Scientist: The target is an MPN domain-containing protein from Bacteroidota, possibly just one domain: MDKKNIRQSKDVADHLKYLLQFESRELFMVLLLNQANKVIHEEILSEGGITGTVADPRIIFKLALSHEATGFIICHNHPSGQLKPSNMDDVLTEKIKKGAAYFDIKLIDHLIVSTEGYYSYAEQSLNW

The starting nanobody is: QVQLVESGGGLVQAGGSLRLSCAASGYTFDDYLMGWFRQAPGKEREGVAAMTDDGSYTLYADSVKGRFTISRDKGKNTVYLQMDSLKPEDTATYYCAALDLLSTSPDFLHWGQGTQVTVSS

Structure prediction before any mutation:
């Protein structure tokens, strides 16, 4: 993915679904992008435990800043197959979006992937 | 509940300096993303400076680069904005904001009341 320009949520979702859909634990990934929407870094930030592990936002911003990213995509899988975000997913998403704005970095999307498909916050929110 | 109190604003001549302070209470400061924002009358609030939770990275608006410095004192739970070489265009109400990076509560973003900075020509 790190040499491909990102133009649509489906392109990213297909890649991440291929990587994550059969994982038995929740994995949380970040994709860092430059101004040309080229993926410059991919990293798994956390592996889930029994009760859904959420990526540490402190790591996300420092990782993005250290790579001089101008945008990023976060993604996690739901091993259950469920695509609907949890309440905790919603709070994390809003927090990361607001925090990224402090550093003039854009949260481009938050994707949830499973064997059933994907959910995109950017596609499903009218005021993303 | 986190409470933020700004101080240090005032009237200053162009070319002068001010140091704003933002004191926090309620939580340890180590888990907060800190920022300074400003809003002039009739304009939208804009970011001025930001700092990661551990201070390892900072960002400044282009209009203030080289003149403003964000810093923190973890022992006092206080964030500062040192403003040097002030210009009339810097006239605004300055706000500090704290974003709780580890909270699971939807009430993760806190703002101070603001402090006025007026730069005369």
């Amino acid at each position: 993915m790190d040499k491909k320009n990102i133009r649509q949520s489906k392109d990213v979702a297909d890649h991440l679904k291929y990587l994550l859909q059969f994982e038995s634990r929740e994995l949380f990934m970040v994709l860092l992008l430059n101004q040309a929407n080229k993926v410059i870094h991919e990293e798994i930030l956390s592996e889930g435990g029994i009760t859904g592990t959420v990526a540490d936002p402190r790591i996300i911003f420092k990782l993005a800043l250290s790579h001089e990213a101008t945008g990023f995509i976060i993604c996690h899988n739901h091993p259950s197959g469920q695509l609907k975000p949890s309440n905790m997913d919603d709070v994390l998403t809003e927090k990361i979006k607001k925090g990224a704005a402090y550093f003039d970095i854009k949260l481009i999307d938050h994707l949830i992937v499973s064997t059933e498909g994907y959910y995109s916050y950017a596609e499903q929110s009218l005021n993303w | 509940q986190v409470q933020l109190v700004e101080s240090g604003g005032g009237l200053v001549q162009a070319g002068g300096s001010l140091r704003l302070s933002c004191a926090a209470s309620g939580y340890t400061f180590d888990d907060y993303l800190m920022g300074w924002f400003r809003q002039a009358p009739g304009k939208e609030r804009e970011g001025v400076a930001a700092m990661t939770d551990d201070g390892s990275y900072t960002l400044y608006a282009d209009s203030v680069k080289g003149r403003f410095t964000i810093s923190r004192d973890k022992g006092k739970n206080t964030v500062y904005l040192q403003m040097d070489s002030l210009k009339p265009e810097d006239t605004a109400t300055y706000y500090c904001a704290a974003l709780d990076l580890l909270s699971t509560s939807p009430d993760f973003l806190h703002w101070g009341q603001g402090t006025q900075v007026t730069v005369s020509s």

How does it sit?

Colleague: Mostly against helices. Numbering each chain sequentially, binder Leu33, Phe37, Ala50 and Leu59 gather around target Tyr102 and Phe103. Binder Asp31, Asp53 and Asp54 pair with target Arg58 or Lys62, while CDR3 covers a stretch including target Val91, Lys95 and Lys98. All structures and binding outcomes here are computed, not measured.

Scientist: What happens in a step changing binder glycine 35 to aspartate and phenylalanine 108 to leucine?

Colleague: Computed binding goes down sharply. Gly35 grazes target Tyr102, and Phe108 lies against target Val91, Glu94, Lys95 and Lys98. The variant has no reliable pose, and neither mutation can be blamed alone.

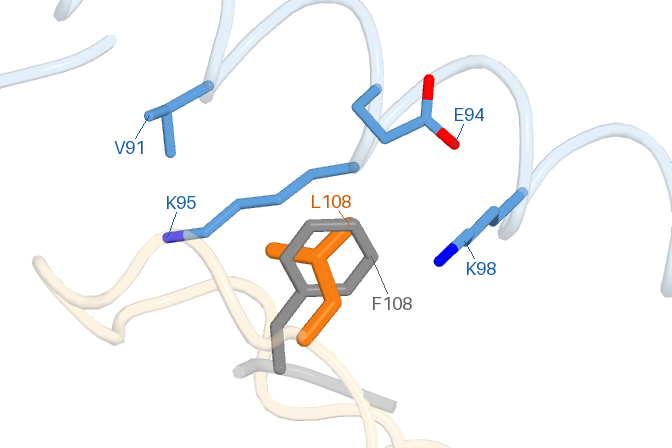
Phenylalanine 108 to leucine, old side chain gray and new orange, with target Val91, Glu94, Lys95 and Lys98 in blue. The close-ups each come from a single predicted structure, whose polar contacts are dashed; the text counts only contacts that most of the models share.

Scientist: And phenylalanine 108 to tryptophan alone?

Colleague: It is predicted to be very damaging, again leaving the placement uncertain. Perhaps phenylalanine's spot on the helix cannot accommodate a larger ring system.

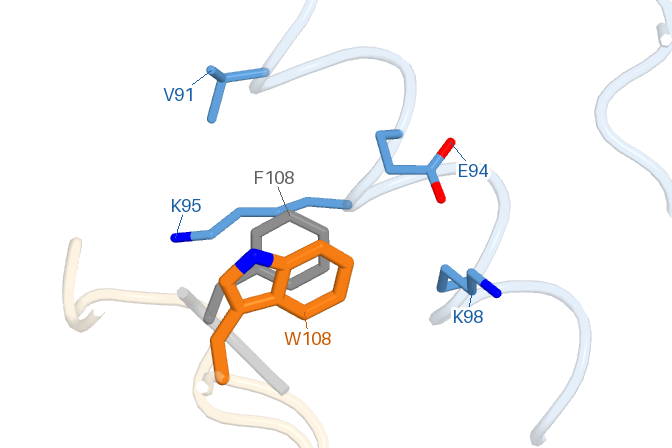
Phenylalanine 108 to tryptophan, beside target Val91, Glu94, Lys95 and Lys98.

Scientist: Tyrosine 57 to leucine, with threonine 104 to valine?

Colleague: The pair badly underperforms in silico. Tyr57 rests on target Lys62, Leu65 and Ser66, whereas Thr104 only brushes target Val91. Losing the ring may matter, but the mutations come together and yield no dependable pose.

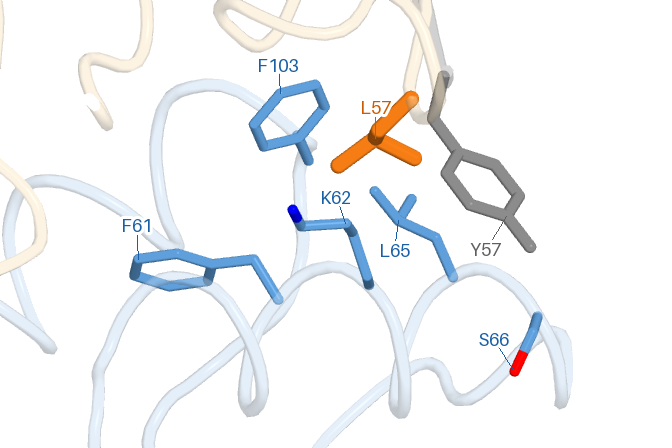
Tyrosine 57 to leucine, overlaid on the earlier pose near target Lys62, Leu65 and Ser66.

Scientist: Aspartate 53 to glutamate, with leucine 102 to isoleucine?

Colleague: Computed binding goes up, making this the parent, the design that further steps build on. Glu53 keeps the packing on target Arg58 and the salt bridge to target Lys62; Ile102, like leucine, touches Arg58. Binder Asp31 loses its salt bridge, Asp54 its packing and Leu101 its backbone hydrogen bond, so the contacts don't explain the gain, and neither mutation earns separate credit.

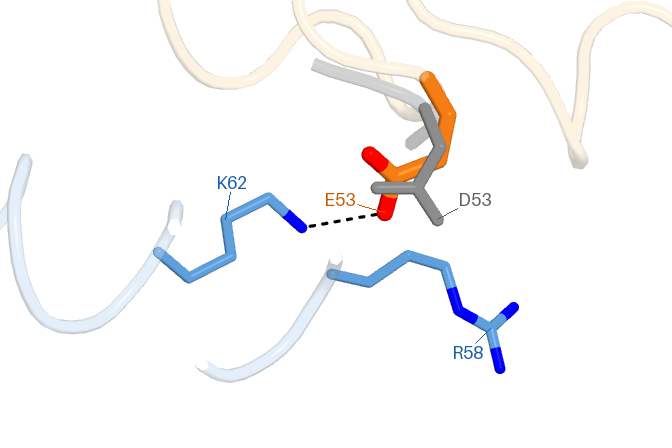
Aspartate 53 to glutamate, with target Arg58 and Lys62.

Scientist: What about glutamate 53 to isoleucine?

Colleague: That is expected to hurt greatly, and no trustworthy pose emerges. Aspartate and glutamate both pair with target Lys62, which isoleucine cannot do, so the negative charge probably matters.

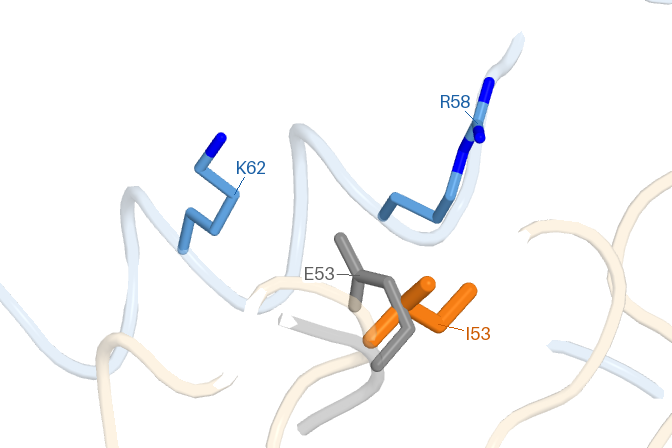
Glutamate 53 to isoleucine, with target Arg58 and Lys62.

Scientist: Leucine 59 to tyrosine?

Colleague: This is predicted to be advantageous and joins the parent. Both side chains lie against target Phe103 and Asp104, and binder Ala97 now meets target Tyr102. A ring with a polar tip plausibly suits that aromatic and acidic pair better.

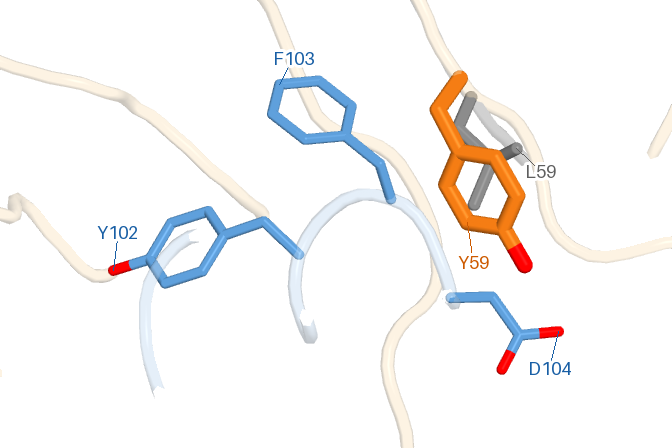
Leucine 59 to tyrosine, beside target Tyr102, Phe103 and Asp104.

Scientist: Alanine 50 to leucine?

Colleague: It is far inferior by the score. Leucine still touches target Tyr102 and Phe103, and binder Asp30 gains a backbone hydrogen bond to target Arg58. But binder Leu33 loses target Gly99 and Tyr102, and binder Thr52 loses Phe103, suggesting that the bulk pushes neighbors away.

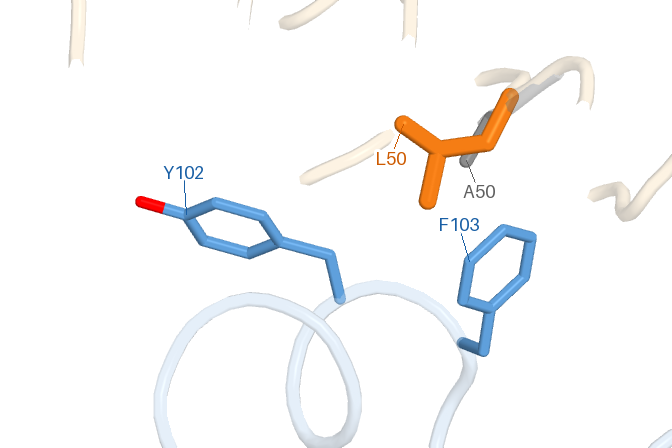
Alanine 50 to leucine, with target Tyr102 and Phe103.

Scientist: How about leucine 33 to tryptophan plus leucine 99 to tyrosine?

Colleague: Computed binding drops steeply. Both rings keep the leucines' contacts and extend to target Pro57, and Tyr99 hydrogen-bonds to the backbone of target Lys95. Meanwhile, binder Glu53 and Asp54 lose their salt bridges to target Lys62, and Tyr57 its packing there. The added contacts apparently don't compensate.

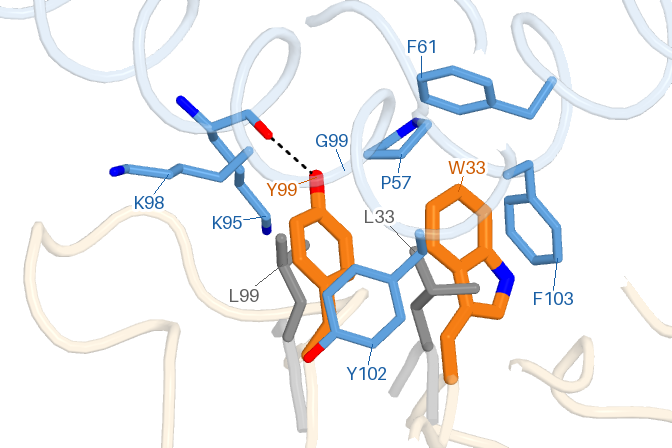
Leucine 33 to tryptophan and leucine 99 to tyrosine, among target residues including Pro57, Phe61, Lys95 and Tyr102.

Scientist: Serine 56 to proline?

Colleague: It underperforms in silico. Serine skims target Lys62, while proline makes no lasting contact. Proline's restricted backbone may suit this CDR2 loop poorly.

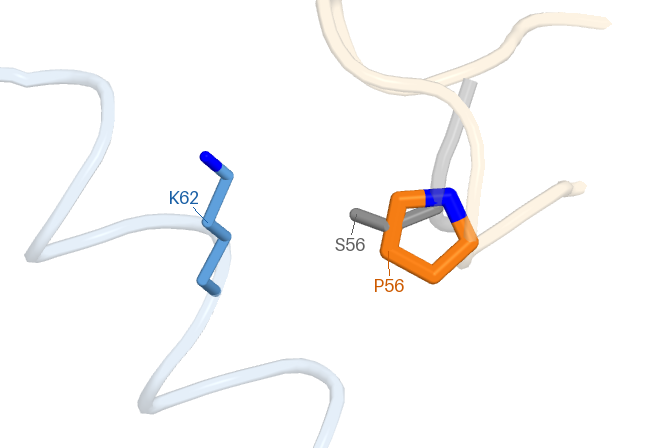
Serine 56 to proline, with target Lys62.

Scientist: Leucine 99 to arginine?

Colleague: The mutation is predicted to be severely damaging. Leucine nestles against target Lys95, Lys98 and Tyr102; with arginine, the binder cannot be placed confidently. Lysine stems offer hydrocarbon packing, but their tips would likely repel another positive charge.

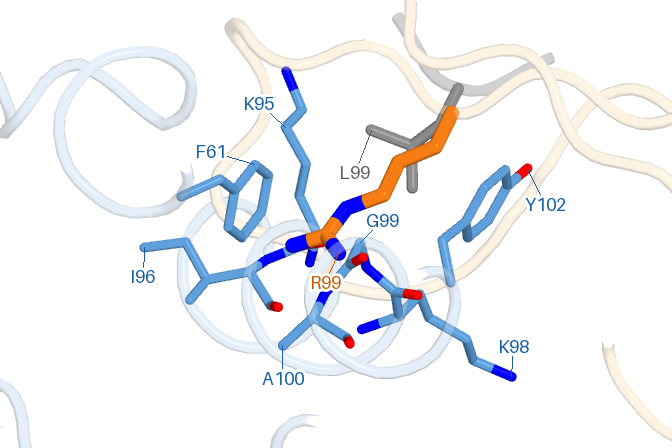
Leucine 99 to arginine, overlaid on the earlier pose near target Lys95, Lys98 and Tyr102.

Scientist: Alanine 97 to leucine?

Colleague: That step is expected to hurt. Either residue contacts target Tyr102, so the contacts give no clear reason, though space may be limited.

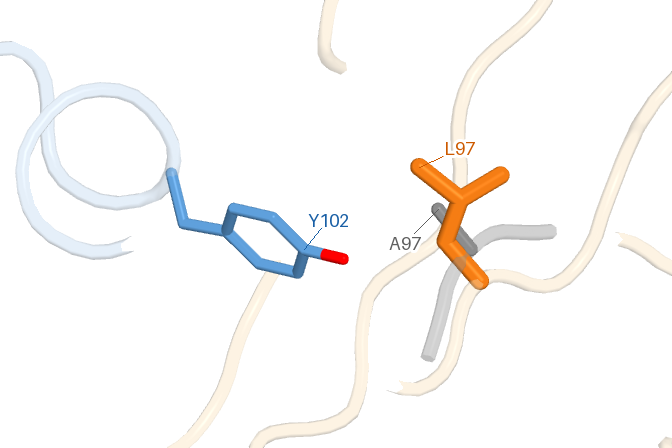
Alanine 97 to leucine, beside target Tyr102.

Scientist: Leucine 99 to phenylalanine?

Colleague: By the score, it is far inferior to the parent. The ring retains target Lys95, Lys98 and Tyr102 and adds Gly99, but binder Phe108 leaves target Val91. Extra bulk here may disturb how the rest of CDR3 lies.

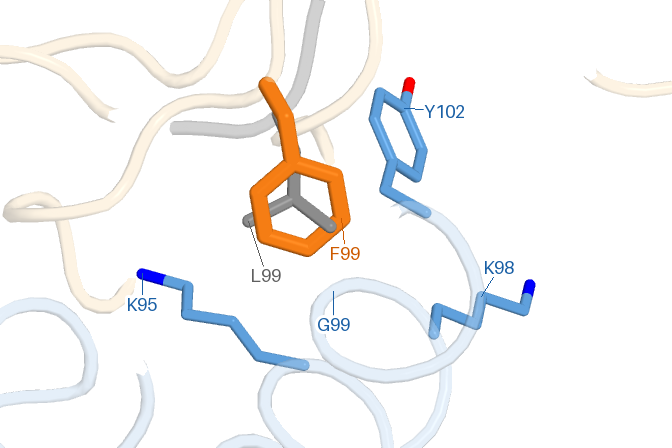
Leucine 99 to phenylalanine, with target Lys95, Lys98, Gly99 and Tyr102.

Scientist: Tyrosine 59 to tryptophan, together with leucine 101 to glycine?

Colleague: Computed binding goes far down. Trp59 keeps target Phe103 but trades Asp104 for Leu65. Gly101 hardly reaches target Arg58, whereas leucine covers both Arg58 and Phe61. The nanobody shifts: binder Leu33 and Ala50 leave target Tyr102, and binder Arg45 arrives there. Either mutation could be responsible.

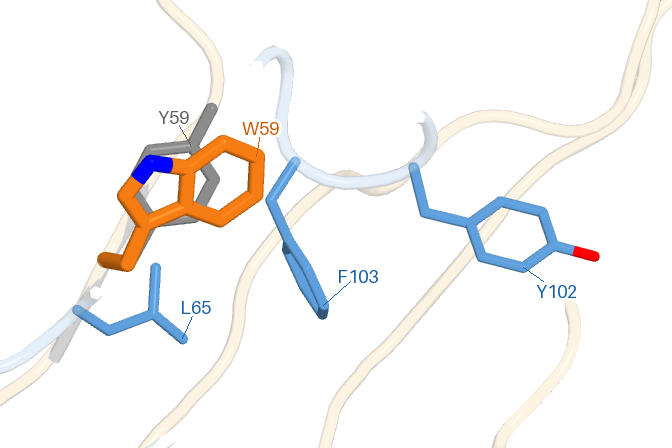
Tyrosine 59 to tryptophan, with the old binder overlaid on the new pose near target Leu65, Tyr102 and Phe103.

Scientist: Aspartate 100 to tyrosine?

Colleague: It is expected to hurt substantially. In the parent, Asp100 makes a backbone hydrogen bond to target Lys95, which tyrosine only brushes. Binder Ile102 also loses target Arg58, and binder Phe108 loses target Lys98, so aspartate may support the loop's shape.

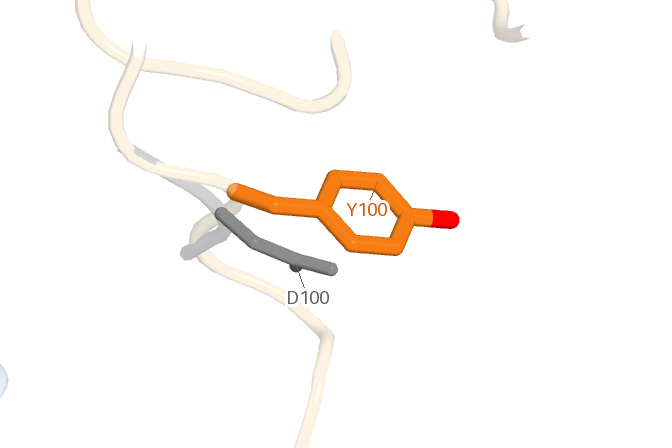
Aspartate 100 to tyrosine, with no target residue near enough to draw.

Scientist: Leucine 101 to aspartate, with proline 106 to methionine?

Colleague: This pair heavily underperforms in silico. Met106 sits more fully on target Val91 than proline does, but Asp101 gives up target Arg58 and Phe61 and lies near target Asp56, a like charge. The binder moves, taking its Leu33 and Ala50 off target Tyr102. Repulsion and lost packing are plausible causes, though replacing proline could contribute.

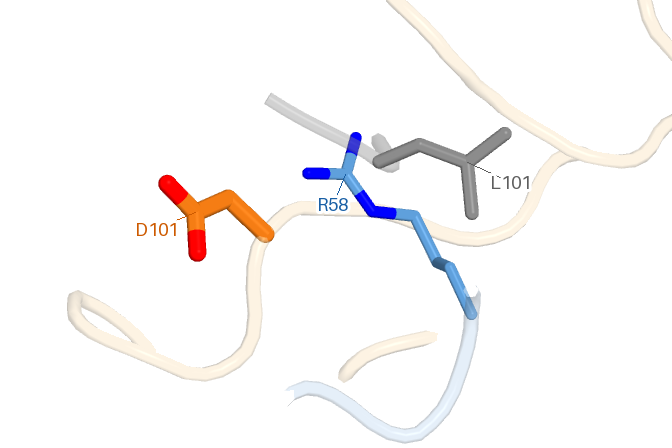
Leucine 101 to aspartate, with the old binder overlaid on the new pose near target Arg58.

Scientist: Alanine 50 to valine, with serine 56 to tryptophan?

Colleague: Together they are predicted to be highly damaging. Val50 keeps target Tyr102 and Phe103, and Trp56 lies on target Lys62 and Leu65, beyond serine's glancing touch. However, binder Glu53 loses its salt bridge, and binder Tyr57 exchanges target Lys62 and Ser66 for Phe103. Crowding from either mutation might rearrange CDR2.

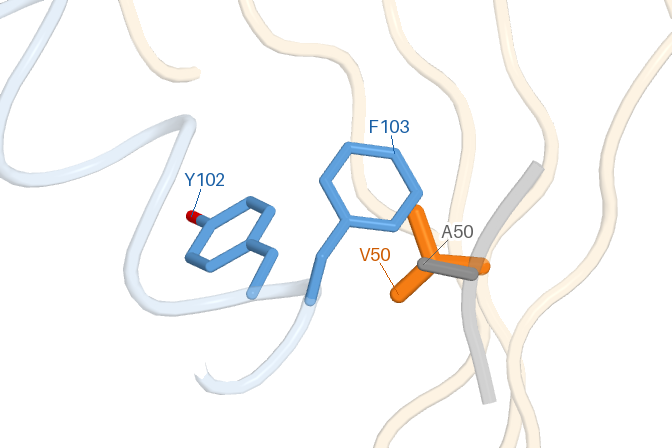
Alanine 50 to valine, with target Tyr102 and Phe103.

Scientist: Which design comes out best overall?

Colleague: The one carrying aspartate 53 to glutamate, leucine 102 to isoleucine and leucine 59 to tyrosine. Its predicted binding is far better than the start's, and its interface is confidently modelled.

Its sequence is: QVQLVESGGGLVQAGGSLRLSCAASGYTFDDYLMGWFRQAPGKEREGVAAMTEDGSYTYYADSVKGRFTISRDKGKNTVYLQMDSLKPEDTATYYCAALDLISTSPDFLHWGQGTQVTVSS

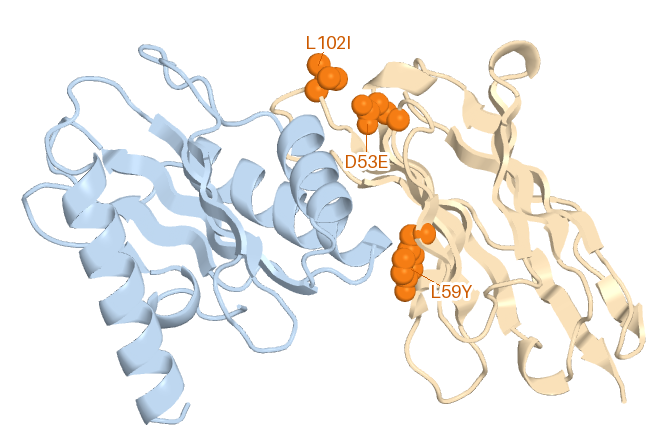
The whole final complex, target pale blue and binder pale orange, with side chains that differ from the start as orange spheres.

Scientist: So what does this target want from a binder?

Colleague: The predictions favor a close fit around target Tyr102 and Phe103, provided by binder Leu33, Phe37 and Tyr59, with small alanines at 50 and 97. Around target Lys62, they favor an acid at binder position 53, accompanied by Asp54 and the ring of Tyr57.

In CDR3, they favor medium-sized hydrophobic residues: Leu99 against target Lys95, Lys98 and Tyr102, and Leu101 and Ile102 against target Arg58. Binder Phe108 covers the helix from target Val91 to Lys98, while binder Asp100 and Ser103 make backbone hydrogen bonds to Lys95.

They disfavor removing the charge at binder position 53, placing arginine at 99 or proline at 56, and enlarging 50, 97, 99, 100 or 108. Bigger side chains here often gain contacts of their own while their neighbors lose some, so judge each mutation across the whole predicted interface.